Designing a nanobody against single-stranded DNA-binding protein

This site on single-stranded DNA-binding protein poses a mixed chemical problem. Its strands display aromatic and aliphatic side chains among charges and hydroxyl groups, so a binder has to cover greasy surface without leaving polar groups buried and unpaired.

Target sequence: MNDIKLLGRLTGNPELKQSASGRVYAWFTVAVPRQNNREEADFIRCVAFDKLAQAIAQHCGKGRQVLAHGRLQVSTSTDAATQQTRYHHTVVVSNTHFLHDPNRATAAA

Starting nanobody: AVQLQASGGGFVQPGGSLRLSCAASGFTSDDPIIGWFRQAPGKEREFVSAIDWGRGILYYADSVKGRFTISRDNSKNTVYLQMNSLRAEDTATYYCAALLGDPPLWMFPEGYDYWGQGTQVTVSS

Modelled complex:
């Protein structure tokens, strides 16, 4: 089972993009506060596709709180010229709940 | 209309080798990333390898690293997957695909724009 739930806030606006064939996708990063020290966060790279990508770009900006559900994709690459191995960790998001929006005018939010 | 033709599948004993080919046509302006994926019955399609010829970058899943080699023949516009030291768990239908979006999408089947027909690889004693 590969199942990831992230409760956190976007670090910036989603990057909504489209391939040459018309496929829509969005890149974004979720900052998840650490339990032991809320002044520190883990920064989790995320991608979403199709209608979900459009919804995330429409409803989210920097600081928007979300509950993201998806899978962790881990893979490696090797640069042919240098032979260096790189590890890649990305959450492929399949569902999102849009939570608190800090850009509303609230004192205690 | 982009066309991808995967070929070279077959039956082989454990420890044997096969070479798959992906012939690509219909690309007019871009040099896409060509990726290989595989799917065994009852399993999800999984990434195997990809080549970004324009950037000189090769990608491999951990499960095939050191055993499989991806390459391209510029004169034939064909991508090859050399599969050595084959194991029973390598048995699957293998698909080639083309990625026209951002290069970092190379590991996600959801990111690939065009898919070829599958070719069966069976590794059995």
């Amino acid at each position: 089972m590969n199942d990831i739930k992230l409760l956190g806030r976007l670090t910036g606006n989603p990057e909504l993009k489209q391939s040459a064939s018309g496929r829509v996708y969005a890149w974004f990063t979720v900052a998840v506060p650490r339990q032991n020290n809320r002044e520190e966060a883990d920064f989790i790279r995320c991608v979403a596709f199709d209608k979900l990508a459009q919804a995330i770009a429409q409803h989210c900006g920097k600081g928007r709180q979300v509950l993201a559900h998806g899978r962790l994709q881990v893979s490696t690459s090797t640069d042919a010229a240098t032979q260096q191995t790189r590890y890649h960790h990305t959450v492929v998001v399949s569902n999102t709940h849009f939570l608190h929006d800090p850009n509303r005018a609230t004192a205690a939010a | 209309a982009v066309q991808l033709q995967a070929s070279g599948g077959g039956f082989v004993q454990p420890g044997g080798s096969l070479r798959l080919s992906c012939a690509a046509s219909g690309f007019t302006s871009d040099d896409p990333i060509i990726g290989w994926f595989r799917q065994a019955p009852g399993k999800e399609r999984e990434f195997v390898s990809a080549i970004d010829w324009g950037r000189g970058i090769l990608y491999y899943a951990d499960s095939v690293k050191g055993r499989f080699t991806i390459s391209r023949d510029n004169s034939k516009n064909t991508v090859y997957l050399q599969m050595n030291s084959l194991r029973a768990e390598d048995t699957a239908t293998y698909y080639c695909a083309a990625l026209l979006g951002d290069p970092p999408l190379w590991m996600f089947p959801e990111g690939y724009d065009y898919w070829g027909q599958g070719t069966q690889v069976t590794v059995s004693s």

Residues are numbered sequentially along each chain, not by an antibody scheme, and all mutations are in the binder. Every structure here, and every gain, loss or tie in binding, is computed rather than measured. Each candidate is built on the current lead, initially the starting nanobody, and compared with it.

1. Q: Is F108H a neutral change for binding? A: No, it is predicted to be very detrimental. F108, in CDR3, rests against target W27, V47, Q73, T90 and V92, and with histidine the binder cannot be placed reliably. This largely hydrophobic patch probably disfavors a polar ring.

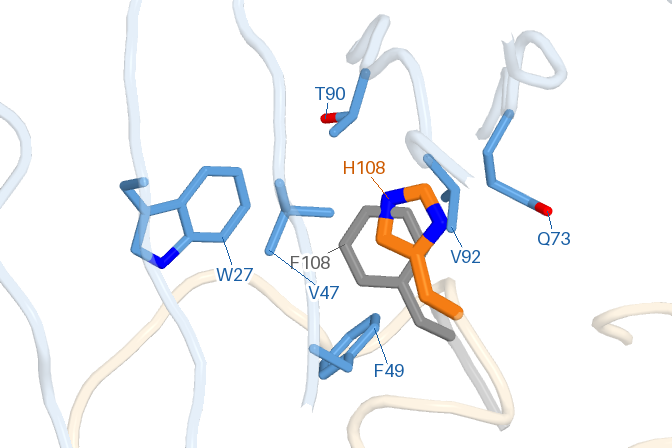
F108H near target W27, V47 and V92, with the old side chain gray, the new one orange and target residues blue. Each close-up shows one of several predicted models, with close polar atoms joined by dashes; the text goes by what most predictions agree on, which may be fewer bonds.

2. Q: Would you keep or drop the CDR3 combination D102F, M107Y, E110L and D113Q? A: Drop it; predicted binding suffers badly, and no dependable complex emerges. In the lead, D102 and E110 form salt bridges with target K17 and R71, M107 lies against target Q73, S75 and H88, and D113 hydrogen-bonds to target S19 and S21. Removing three paired carboxylates is plausibly costly, but no single mutation can be blamed.

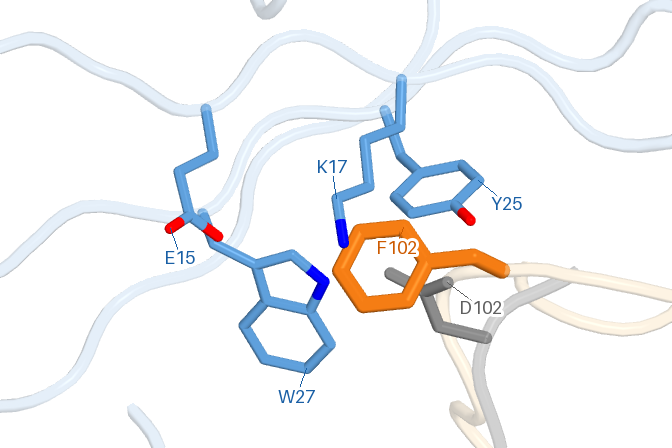
D102F, laid onto the earlier design's pose, near target K17, Y25 and W27.

3. Q: What is the verdict on G56S in CDR2? A: Detrimental, by prediction, so the lead stays. G56 only grazes target A80, and the serine variant has no trustworthy placement. So faint a contact does not explain the loss.

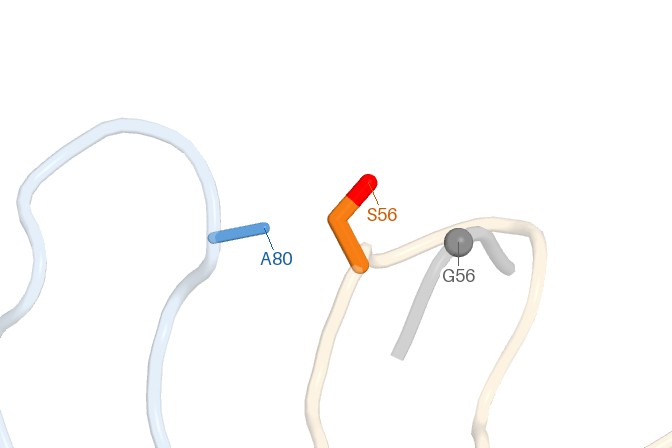
G56S beside target A80.

4. Q: How do D102I, P104R, E110R and G111L, all in CDR3, alter the interaction? A: It is predicted to be greatly diminished, with no settled binding mode. In the lead, P104 sits on target W27 and G111 skims target F49. The candidate removes the acids paired with target K17 and R71, and its arginines might be repelled there, though the four effects cannot be separated.

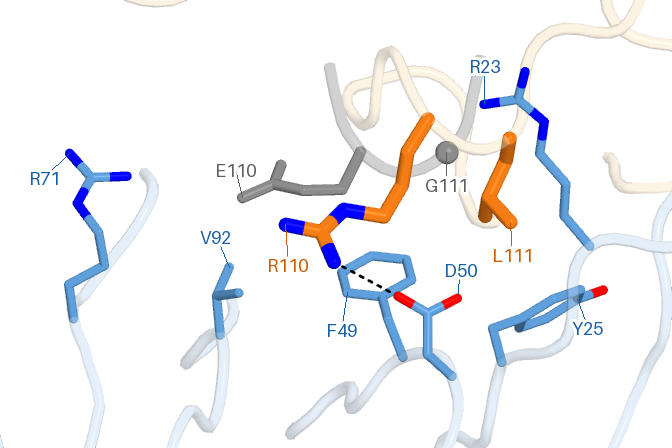
E110R and G111L near target R23, F49 and R71.

5. Q: Do L100F, G101D, G111L and Y112V undermine what the current lead does well? A: Yes, severely, according to the prediction. In the lead's CDR3, L100 meets target A20, the Y112 backbone hydrogen-bonds to target R23, and both glycines touch the target lightly. Larger residues may crowd the loop, but there is no reliable complex to confirm this.

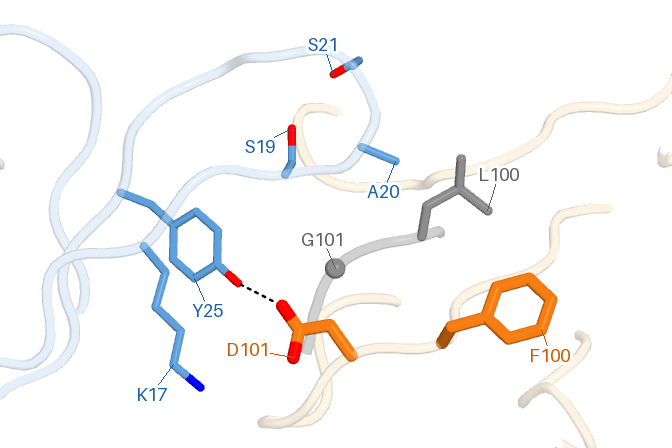
G101D and L100F near target S19, A20 and Y25.

6. Q: Is G101S alone a neutral change? A: No, predicted binding weakens, and the starting design remains the lead. G101 brushes target S19 and Y25, while serine leaves the binder's placement uncertain. The loop may need glycine's small size or backbone freedom here.

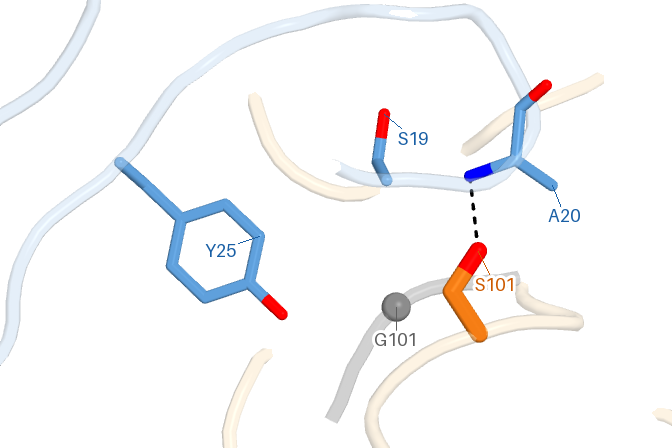
G101S near target S19, A20 and Y25.

7. Q: Would you keep or drop the CDR3 combination P104R, W106S, F108L and D113L? A: Keep it; predicted binding improves, making this the current lead. R104 preserves proline's contact with target W27 and adds a salt bridge to target E15, despite the nearby positive charge of target K17. L108 stays hydrophobic, touching target Q73 and V92. However, S106 gives up tryptophan's packing against target S75, T76, S77 and H88, L113 loses the hydrogen bonds to target S19 and S21, and binder D102 and Y114 shed some contacts. The new salt bridge may outweigh these losses, but its effect is not isolated.

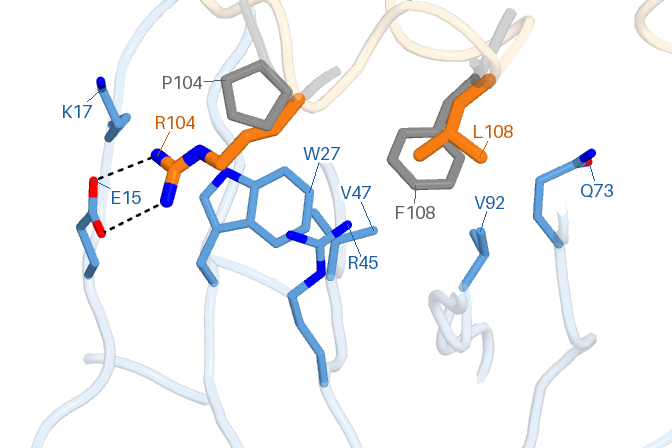
F108L and P104R near target E15, K17, W27, Q73 and V92.

8. Q: What is the verdict on I57N in CDR2 with R104L, M107N and G111M in CDR3? A: Strongly detrimental in the prediction, so it is dropped. L104 contacts target R45 and H88 but cannot pair with target E15. N107 reduces methionine's broad packing to a glancing touch on target Q73. Although N57 meets target S77 and M111 meets target S19 and Y25, the binder shifts and its L105 leaves target F49. Any of the mutations could contribute.

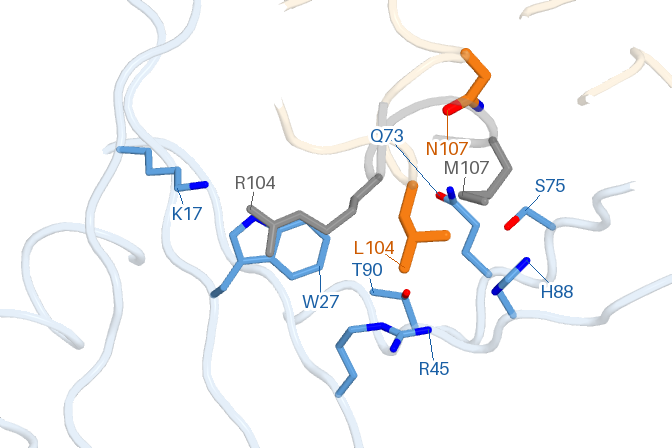
R104L and M107N near target W27, R45, Q73 and H88.

9. Q: How does G56S alter the interaction when made on this lead? A: It leaves predicted binding about the same and is not carried forward. Glycine and serine both hydrogen-bond to target A80, backbone to backbone, which needs no particular side chain. The contrast with candidate 3 suggests that a mutation's cost depends on the surrounding design.

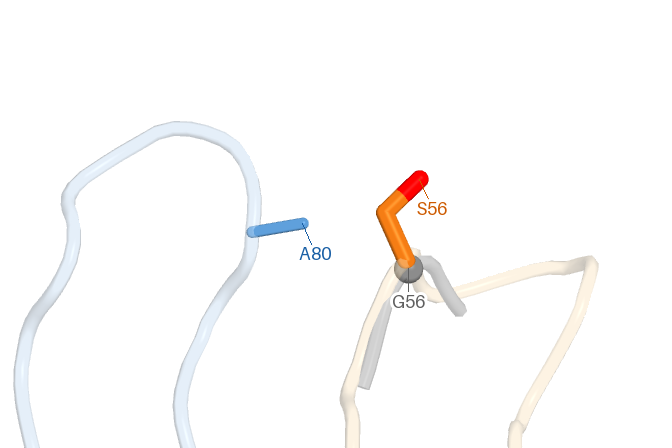
G56S beside target A80.

10. Q: Do S29D and P32Y in CDR1, with L108H and L113D in CDR3, undermine the current lead? A: No, the candidate is predicted to keep pace, and the lead stays. Neither CDR1 position holds a steady target contact before or after. H108 trades target V92 for T90, while D113 regains hydrogen bonds to target S19 and S21. A tie like this can conceal opposing effects.

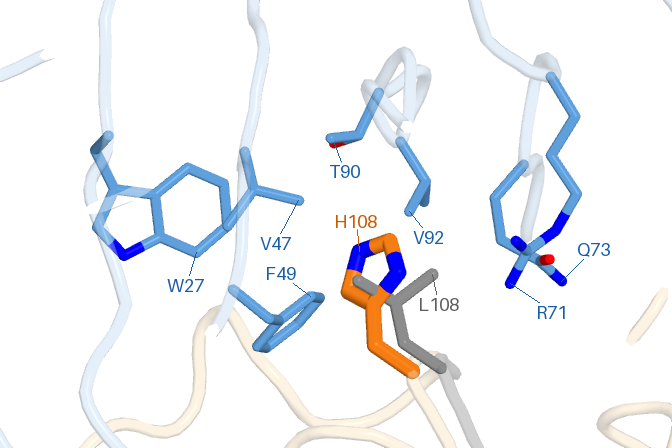
L108H near target Q73, T90 and V92.

11. Q: Is L108H by itself neutral? A: No, it is computed to be highly detrimental. Histidine hydrogen-bonds to target Q73 and touches target T90, but loses leucine's contact with target V92. Together with candidate 1, this suggests that hydrophobic character matters more here than an added hydrogen bond.

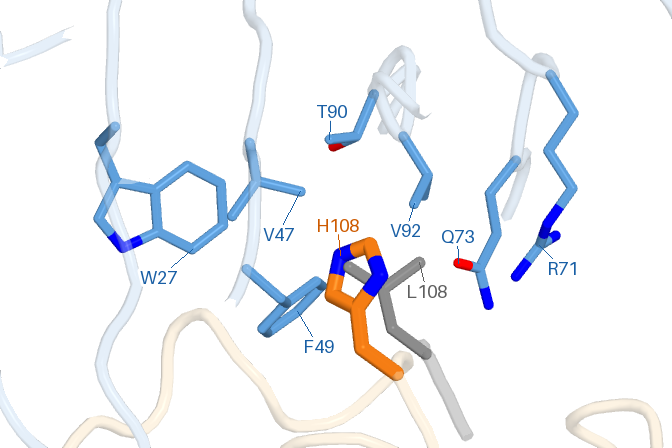
L108H among target W27, Q73, T90 and V92.

12. Q: Would you keep or drop L113D alone? A: Keep it; modelled binding improves, and this becomes the current lead. Leucine merely leans on target S21, whereas the restored aspartate hydrogen-bonds to target S19 and S21 and to the backbone of target A20 and S21. This small, polar stretch seems to suit aspartate better than leucine, a gain that may offset L108H in candidate 10.

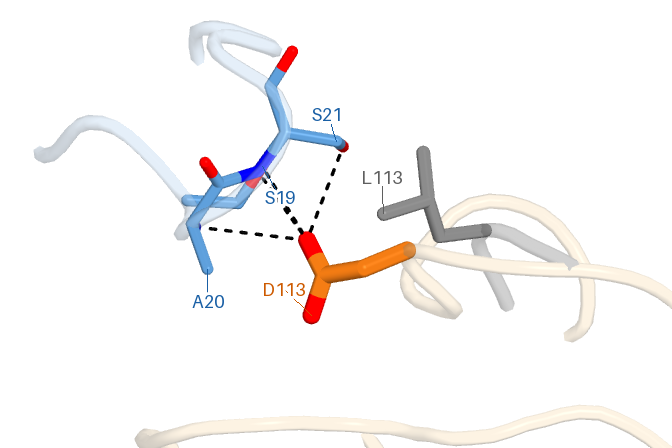
L113D beside target S19, A20 and S21.

13. Q: What is the verdict on S106H in CDR3? A: Beneficial, by prediction, and it takes over as the current lead. Serine has no lasting target contact, while histidine hydrogen-bonds to target S75 and rests against target H88. Binder Y59 also gains contact with target H88, and binder M107 with target V74 and H89. A polar ring probably fills space that serine cannot reach.

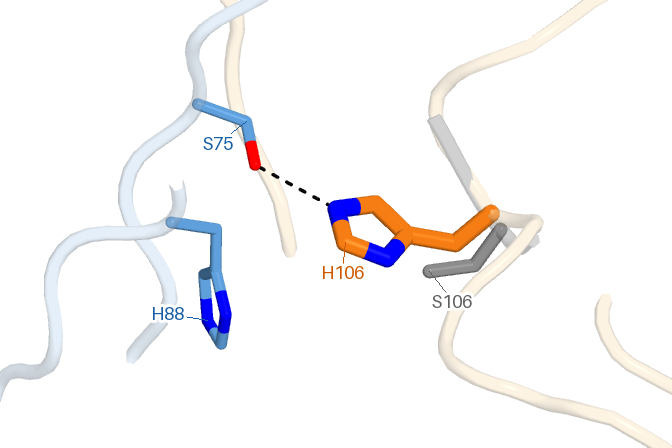
S106H beside target S75 and H88.

14. Q: How does G111F in CDR3 alter the interaction? A: It is predicted to be sharply diminished. Where glycine just skims target F49, phenylalanine presses on target S19, R23, Y25 and F49. Yet binder L105, H106 and F47 lose their contacts with target F49, H88 and S75, respectively. The added bulk appears to displace more useful packing.

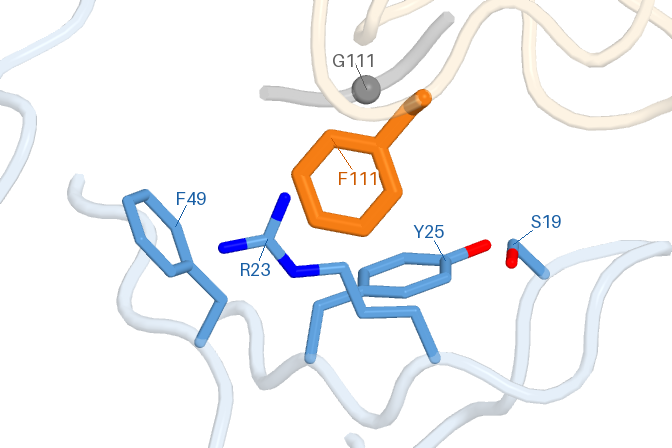
G111F among target S19, R23, Y25 and F49.

15. Q: Does G111D undermine the current lead? A: Yes, predicted binding falls steeply, and no credible complex forms. A charge beside target F49 may be unwelcome. Since every replacement tried for G111 fares badly, alone or in combination, a need for glycine's size or flexibility is the simpler inference.

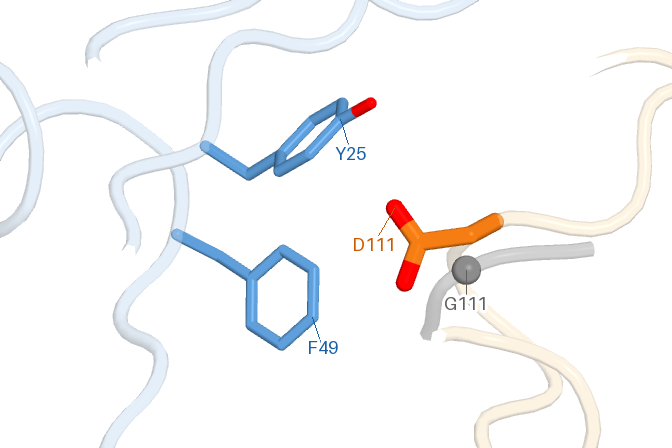
G111D near target Y25 and F49.

16. Q: Is D113V a neutral change? A: Yes, it is predicted to be roughly neutral, so aspartate stays. Valine loses the hydrogen bonds but still touches target S21, and binder E110 gains packing against target R23. Those bonds therefore seem dispensable, and candidate 12 may partly reflect a poor fit for leucine.

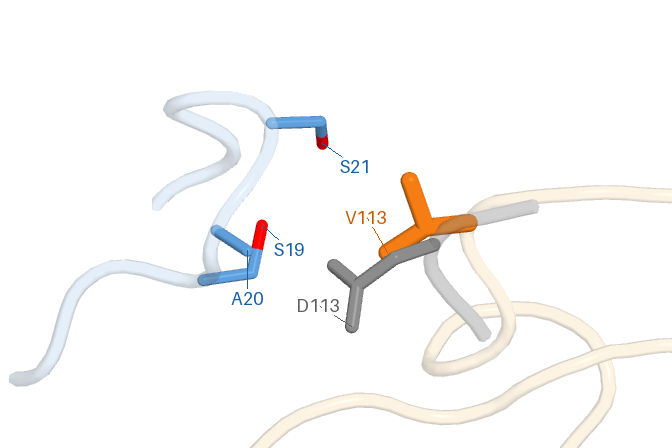
D113V beside target S19, A20 and S21.

The best design is candidate 13, which carries P104R, W106H and F108L relative to the start. It is predicted to bind far better than the starting nanobody, with a confidently modelled interface.

Final sequence: AVQLQASGGGFVQPGGSLRLSCAASGFTSDDPIIGWFRQAPGKEREFVSAIDWGRGILYYADSVKGRFTISRDNSKNTVYLQMNSLRAEDTATYYCAALLGDPRLHMLPEGYDYWGQGTQVTVSS

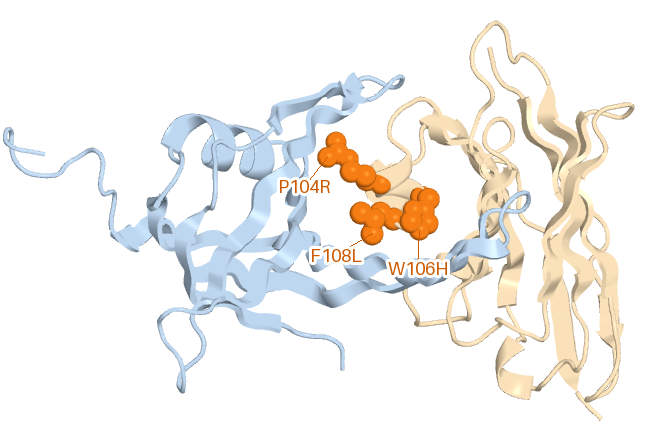
The final complex, with the target pale blue, the binder pale orange and side chains that differ from the start as orange spheres.

The predictions favor a binder whose CDR3 carries most of the interface, supported by backbone hydrogen bonds from binder G56, L58 and Y60 to target A80, T78 and T76. At the center, they favor hydrophobic side chains: binder L105 and L108 cover the patch formed by target Y25, W27, F49 and V92, while binder M107 lies along target Q73 to S75. Around these, binder D102, R104 and E110 pair with the opposite charges of target K17, E15 and R71, although none is tested alone. Histidine is preferred to serine at binder position 106, and a compact aspartate or valine serves at 113. The predictions argue against histidine at 108, replacing the glycines at 101 and especially 111, and combinations that strip away the salt bridges.